Designing a nanobody against Oceanotoga thioredoxin

The target, thioredoxin from Oceanotoga: MNLKYFISENCGVCHAMEPKIKKIAEELKINFEVFEISKNKEISGQLLIFTVPVLILFNDNLEIKRWVRNFSMIELKKYLIDYKSYFI

The starting nanobody, numbered sequentially along its chain: EVQLVESGGGLVQAGGSLGLSCSASGLTNGFNVMGWYRQAPGKQREFVARISFNGRTKYADTVKGRFTISRDNAKNTVYLQMNSLKPEDTAVYYCSSLDLDFRKYWGQGTLVTVSS

Predicted complex (target, then binder):
Amino acid sequence: MNLKYFISENCGVCHAMEPKIKKIAEELKINFEVFEISKNKEISGQLLIFTVPVLILFNDNLEIKRWVRNFSMIELKKYLIDYKSYFI
Amino acid sequence: EVQLVESGGGLVQAGGSLGLSCSASGLTNGFNVMGWYRQAPGKQREFVARISFNGRTKYADTVKGRFTISRDNAKNTVYLQMNSLKPEDTAVYYCSSLDLDFRKYWGQGTLVTVSS
């Protein structure tokens, strides 16, 4: 399982949410990567990243779920726990 | 509309074997956990086995070593091979599917009767 987090330099919400998402990923032992879209145009284009922030859960290189813009940290953590319980 | 259709149920003698199958249709994608539950008369439905879309399995302790779950993703079909059957395995067996939003779907069931 790995999380890819897409941001832009000028996105305040992106930067405010990043440490919270990182903490959840560390607690659940999930790999976490951050991508600045202007510096990662190929992957951002391939994944159709049209706004920021976007968080995508991957399993075995397959996109499982994405969260766009503002999303609940409580709901994110619950989803990741349940996914690990039933699918891993 | 999601439909799960079980087949392969029947009457078998204790110590025998039986294979169940479940075909799924109407699923939006194949990224699910498919499984089997069973319900004997007057009892609660109980978990038997499950298999995720990437092949990870789990079994109830009562069936470990006797039952094997497998799936064919190209056919959207899950299988349950039941060996060393006992009279206490007599139940209606239900196919299930759990999607990525954790919505659960059920088949109508297939009866398995194990006689002594």
């Amino acid at each position: 399982m790995n999380l890819k987090y897409f941001i832009s330099e000028n996105c305040g919400v992106c930067h405010a949410m990043e440490p919270k998402i990182k903490k959840i990923a560390e607690e659940l032992k999930i790999n976490f990567e951050v991508f600045e879209i202007s510096k990662n145009k190929e992957i951002s284009g391939q994944l159709l990243i049209f706004t920021v922030p976007v968080l995508i859960l991957f399993n075995d290189n397959l996109e499982i779920k994405r969260w766009v813009r503002n999303f609940s940290m409580i709901e994110l953590k619950k989803y990741l726990i349940d996914y690990k319980s039933y699918f891993i | 509309e999601v439909q799960l259709v079980e087949s392969g149920g029947g009457l078998v003698q204790a110590g025998g074997s039986l294979g169940l199958s479940c075909s799924a249709s109407g699923l939006t994608n194949g990224f699910n956990v498919m499984g089997w539950y069973r319900q004997a008369p007057g009892k609660q439905r109980e978990f038997v086995a499950r298999i995720s879309f990437n092949g990870r399995t789990k079994y109830a302790d009562t069936v470990k070593g006797r039952f094997t779950i497998s799936r064919d993703n190209a056919k959207n079909t899950v299988y349950l091979q039941m060996n060393s059957l006992k009279p206490e395995d007599t139940a209606v067996y239900y196919c299930s599917s759990l999607d990525l939003d954790f919505r659960k779907y059920w088949g109508q069931g297939t009866l398995v009767t194990v006689s002594s």

Every structure and binding outcome here was computed, not measured.

1. The first mutant put leucine in place of the binder's Phe102, which lay against the target's Tyr79, Asp82, Tyr83, Tyr86 and Phe87. Predicted binding held about steady, and the starting design remained the parent. Leucine reached only Tyr79 and Asp82, so the ring's other contacts seemed dispensable here.

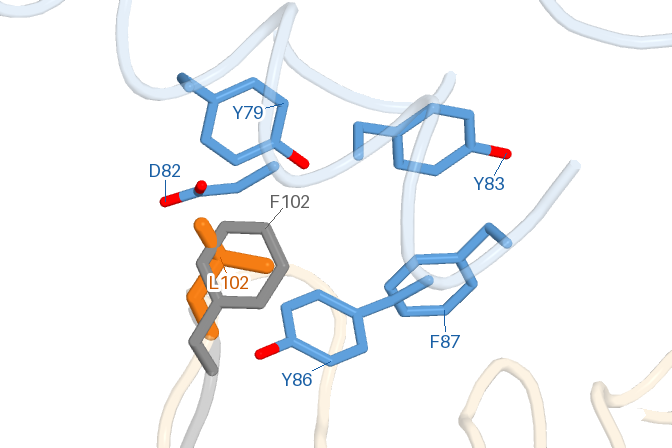
Leucine in place of Phe102 near target Tyr79, Asp82, Tyr83, Tyr86 and Phe87, with the old side chain gray, the new one orange and the target blue. Throughout, dashed lines are the polar contacts of just the one model drawn; the description keeps to bonds found in a majority of the models.

2. Next came aspartate in place of the binder's Asn32, asparagine for Asp99 and serine for Asp101. The first two had grazed the target's Phe87, the third its Lys65. This trio was predicted to weaken binding, so it was dropped. No reliable pose emerged, and such faint original contacts don't explain why.

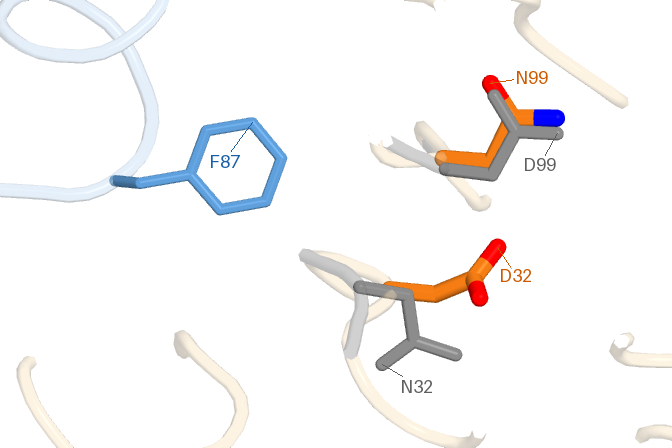
Asparagine for Asp99 and aspartate for Asn32, beside target Phe87.

3. Tryptophan replaced the binder's Phe31, proline Val33 and phenylalanine Leu100. On the target, Phe31 had touched Leu62, Val33 had met Tyr86 and Phe87, and Leu100 had rested on Ile64, Tyr83 and Phe87, its backbone hydrogen-bonded to Tyr79. These substitutions were predicted to improve binding, and the mutant became the parent. All three positions kept their partners, while Trp31 added the target's Asn59 and Phe100 its Leu62. Larger rings may have covered this greasy surface better, though hydrogen bonds shifted too and no substitution can take sole credit.

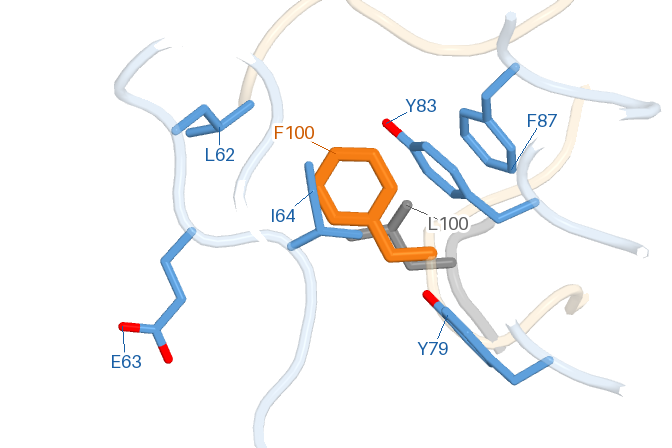
Phenylalanine for Leu100, among target Leu62, Ile64, Tyr79, Tyr83 and Phe87.

4. This mutant had isoleucine in place of the binder's Pro33, leucine for Phe53 and tryptophan for Phe100. All had touched the target's Phe87, though Phe53 only lightly. Owing to these changes, the modelled complex weakened sharply, and the parent stayed. There was no dependable pose. Tryptophan may have been too bulky beside the target's Leu62 and Ile64.

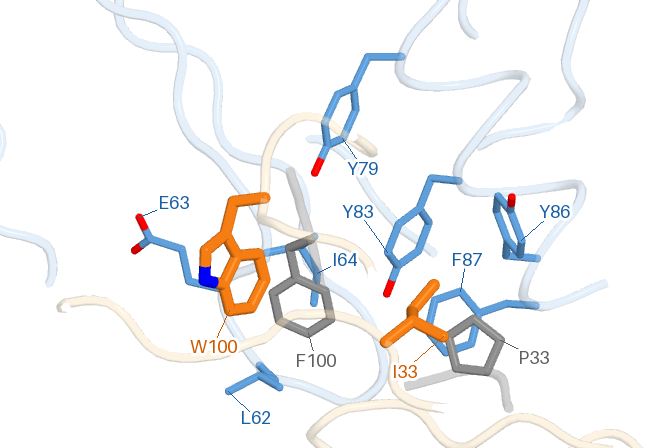
Tryptophan for Phe100 and isoleucine for Pro33, near target Leu62, Ile64, Tyr86 and Phe87.

5. Glycine replaced the binder's Pro33 and Arg56, and arginine its Asp99. Pro33 had leaned on the target's Tyr86 and Phe87, Arg56 on Ile88, and Asp99 faintly on Phe87. The predicted effect was much weaker binding, and the mutant was discarded. It found no convincing pose, perhaps because the glycines removed packing surface and loosened two loops.

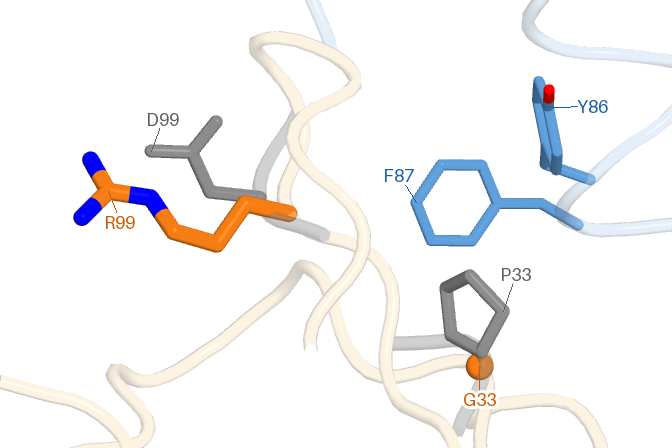
Glycine for Pro33 and arginine for Asp99, by target Tyr86 and Phe87.

6. Glycine went in for the binder's Asp99, tyrosine for Phe100 and glutamine for Asp101. Asp99 had brushed the target's Phe87, Phe100 had occupied the patch around Ile64, and Asp101 had by now formed a salt bridge with Lys65. Computed binding deteriorated badly, leaving the parent in place. No pose was trustworthy. Losing the charge pair or pushing a hydroxyl into a nonpolar patch could each have contributed.

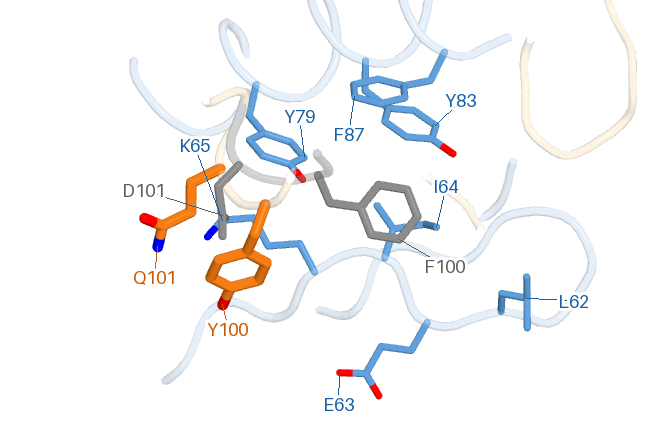
Tyrosine for Phe100 and glutamine for Asp101, near target Leu62, Ile64, Lys65 and Phe87.

7. Tryptophan took the place of the binder's Asn32, glutamate of Leu98 and valine of Phe100. Asn32 had skimmed the target's Phe87, Leu98 had pressed on Tyr86, and Phe100 had spanned Leu62 to Phe87. These substitutions were expected to weaken binding greatly, so none was kept. With no credible pose, I can only suspect that glutamate suited an aromatic neighbor poorly and valine was too short.

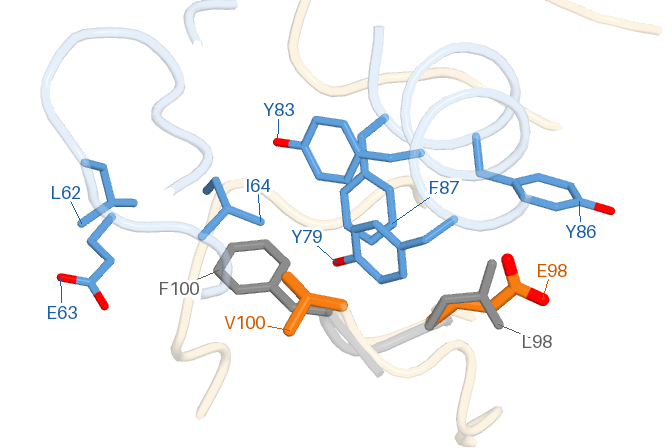
Valine for Phe100 and glutamate for Leu98, near target Leu62, Ile64, Tyr86 and Phe87.

8. The next mutant had just proline in place of the binder's Phe53, in CDR2, which had hardly reached the target's Phe87. This was predicted to improve binding, and it was carried forward. Proline settled against Phe87, although the binder's Phe100 lost the target's Tyr83 and its Phe102 lost Tyr86. A compact nonpolar side chain may have fitted more closely than the aromatic ring.

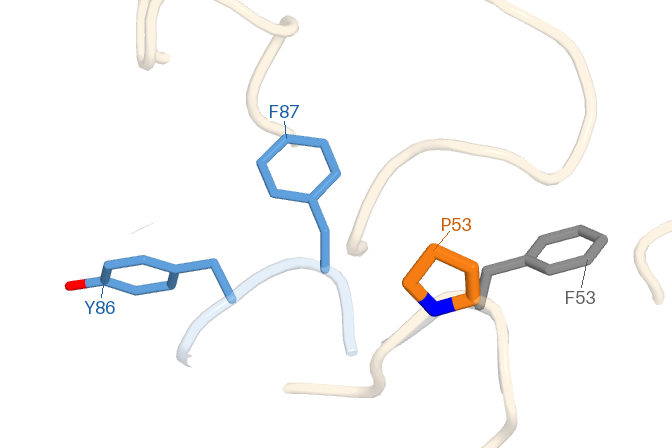
Proline for Phe53, beside target Tyr86 and Phe87.

9. Arginine replaced the binder's Ser52, histidine Asn54 and threonine Asp99. The first two had hydrogen-bonded to the backbone of the target's Ile88, while Asp99 grazed Phe87. With these changes the predicted complex weakened, and the parent stood. Arg52 bonded to the target backbone at Ser85 and Ile88, but His54 made only glancing contacts. The binder's Asp101 also lost its salt bridge and Pro33 its contact with target Tyr86, which may have outweighed the gains.

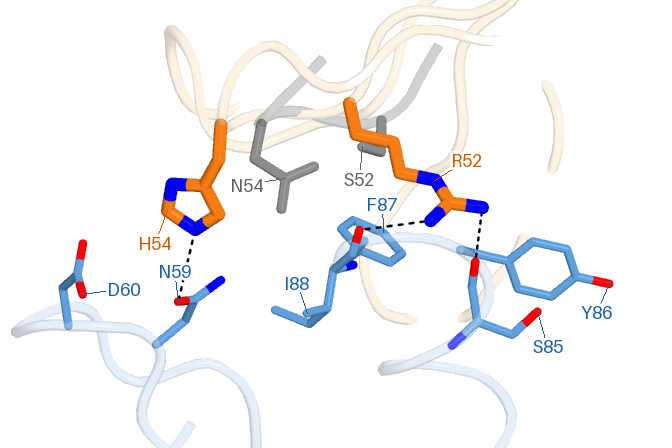
Arginine for Ser52 and histidine for Asn54, near target Asn59, Asp60, Ser85 and Ile88.

10. Lysine replaced the binder's Arg50 and Arg56, and histidine its Phe102. Arg50 had lain on the target's Tyr86, Arg56 had brushed Ile88, and Phe102 had covered Tyr79, Asp82, Tyr83 and Phe87. The computed effect was far weaker binding, so the set was rejected. Lys50 left Tyr86, and the binder's Ser52 lost its hydrogen bond. Histidine kept the same neighbors, but its polar ring may have suited them less.

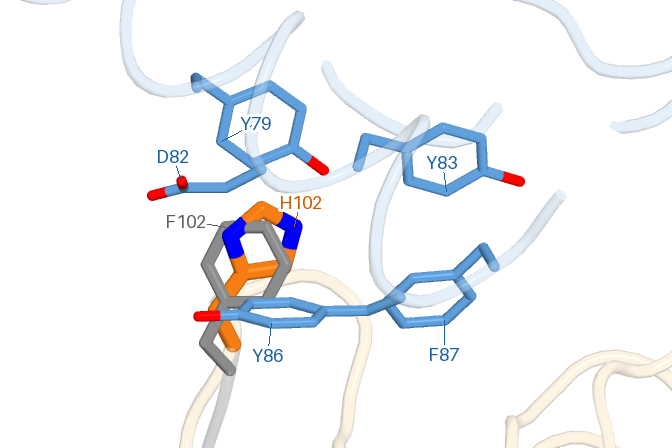
Histidine for Phe102, against target Tyr79, Asp82, Tyr83 and Phe87.

11. In the binder's CDR3, methionine replaced Leu98, serine Asp101 and proline Phe102. Leu98 had touched the target's Tyr86 and Phe87, Asp101 had paired with Lys65, and Phe102 had lined the helix from Tyr79 to Phe87. Predicted binding fell steeply, and the parent was retained. Methionine preserved its contacts, but the salt bridge vanished, proline reached only Tyr79, and the binder's Trp31 came away from the target. Together those losses plausibly explain the drop.

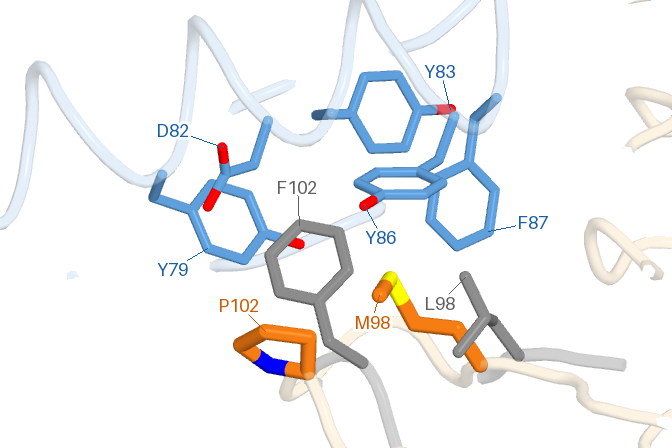
Proline for Phe102 and methionine for Leu98, near target Tyr79, Tyr86 and Phe87.

12. Phenylalanine went in for the binder's Pro53, isoleucine for Asn54 and tyrosine for Leu98. Pro53 and Leu98 had both met the target's Phe87, and Asn54 had bonded to the Ile88 backbone. Binding was expected to be much weaker, and the mutant was set aside. No clear pose formed. It undid the favorable proline, removed a hydrogen-bonding side chain and possibly crowded the target's Tyr86.

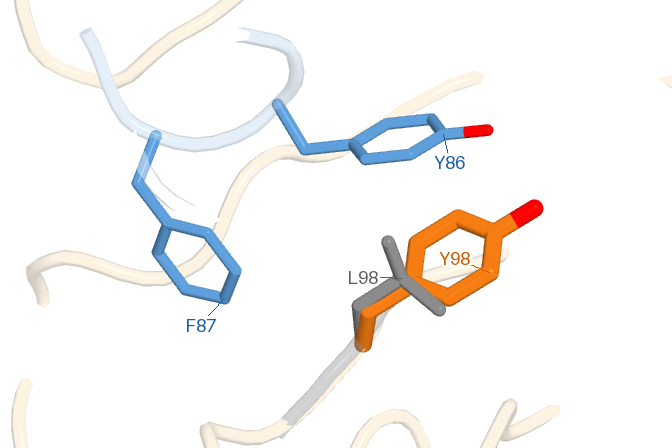
Tyrosine for Leu98, overlaid on the parent's pose beside target Tyr86 and Phe87.

13. Arginine replaced the binder's Pro33, and asparagine both Arg56 and Asp101. These had respectively rested on the target's Tyr86 and Phe87, grazed Ile88 and paired with Lys65. The substitutions were predicted to impair binding severely and were not adopted. The pose was unresolved, perhaps because a long charged chain replaced snug nonpolar packing just as the salt bridge was removed.

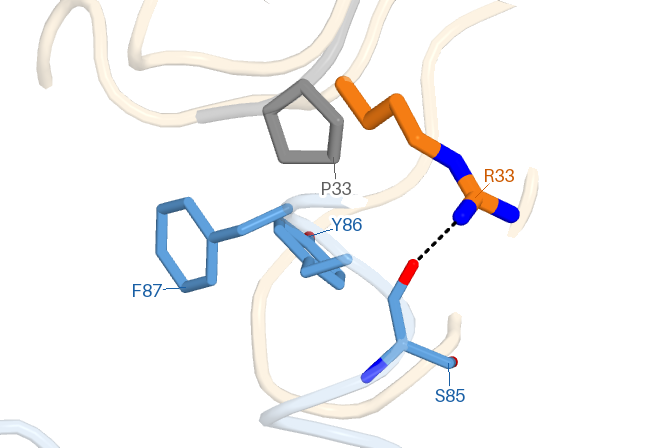
Arginine for Pro33, near target Ser85, Tyr86 and Phe87.

14. This mutant carried threonine in place of the binder's Trp31, valine for Arg50 and isoleucine for Pro53. Trp31 had touched the target's Asn59, Asp60 and Leu62, Arg50 its Tyr86, and Pro53 its Phe87. Owing to these changes, the modelled complex strengthened, giving a new parent. Thr31 kept only Leu62 and Val50 had no steady partner, but Ile53 nestled against Phe87 and Ile88 and made a backbone-to-backbone hydrogen bond with Phe87. The binder's Asn32, Ser52 and Phe102 gained contacts too. A closer fit around the target's tail may explain the improvement, though isoleucine was never tested alone.

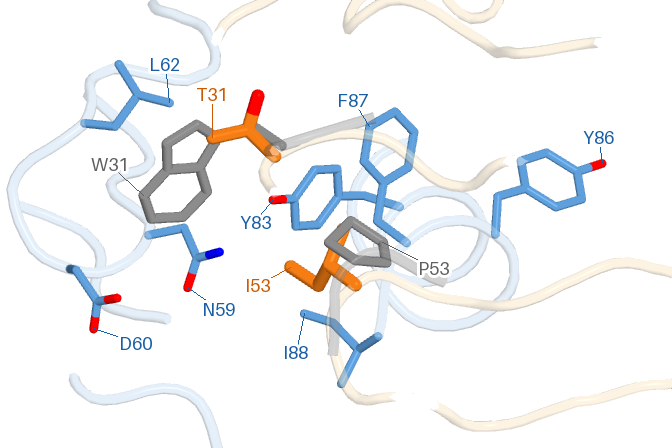
Isoleucine for Pro53 and threonine for Trp31, near target Leu62, Phe87 and Ile88.

15. Proline replaced the binder's Asn54, isoleucine Leu98 and serine Asp101. Asn54 had skimmed the target's Phe87 and Ile88, Leu98 had sat on Tyr86 and Phe87, and Asp101 had bridged to Lys65. The expected effect was much weaker binding, so the parent remained. No reliable pose appeared. The missing charge pair is one suspect, and a distorted CDR2 loop another.

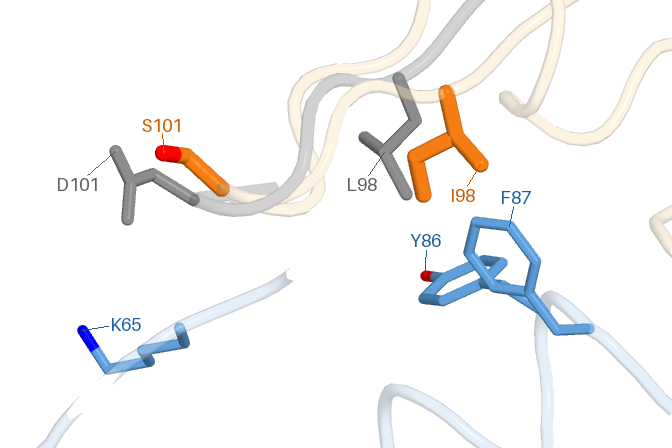
Isoleucine for Leu98 and serine for Asp101, near target Lys65, Tyr86 and Phe87.

16. Histidine replaced the binder's Arg56 and Phe100, and leucine its Phe102. Arg56 had bonded to the target's Ser85 backbone, Phe100 had covered Leu62, Ile64 and Phe87, and Phe102 had lined the helix. Computed binding deteriorated greatly, and the mutant was dropped. His56 bonded to Ile88 instead, His100 lost Leu62, and Leu102 lost Tyr83 and Tyr86. Since that leucine had been tolerated alone in the starting design, the histidines seem likelier causes.

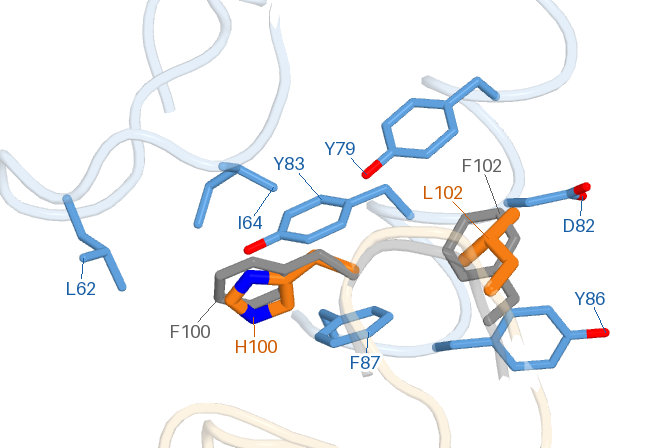
Histidine for Phe100 and leucine for Phe102, near target Leu62, Ile64, Tyr83, Tyr86 and Phe87.

The best design was mutant 14, which carried Thr31, Pro33, Val50, Ile53 and Phe100. It had a confidently modelled interface and far better predicted binding than the start.

Its sequence: EVQLVESGGGLVQAGGSLGLSCSASGLTNGTNPMGWYRQAPGKQREFVAVISINGRTKYADTVKGRFTISRDNAKNTVYLQMNSLKPEDTAVYYCSSLDFDFRKYWGQGTLVTVSS

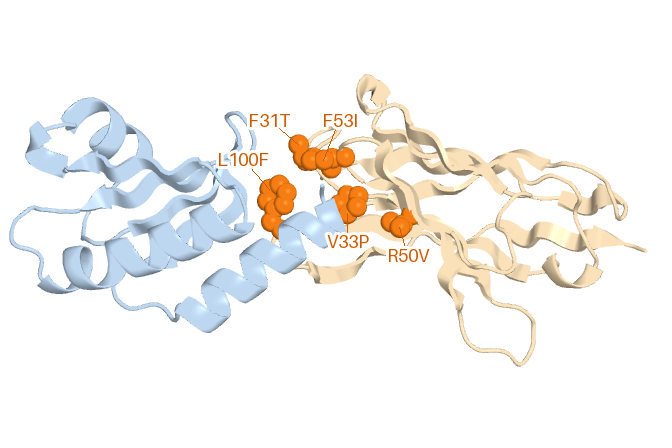
The final complex, with the target pale blue, the binder pale orange and side chains that differ from the start as orange spheres.

The predictions favored surrounding the target's Phe87 and its neighbors with nonpolar side chains: proline at binder position 33, proline or isoleucine at 53, leucine at 98 and phenylalanine at 100, which also reached the target's Leu62 and Ile64. Phenylalanine at 102 covered the helix, though leucine was tolerated early on, and position 31 accepted large or small residues. Polar anchors completed the interface, with the binder's Asp101 pairing with target Lys65, and its Ser52, Ile53 and Arg56 hydrogen-bonding to the backbone of the target's tail.

The predictions disfavored mutants that removed Asp99 or Asp101, put charge at 33 or 98, or gave position 100 a polar, oversized or short side chain. Those changes always came with others, so each is a caution rather than an isolated effect.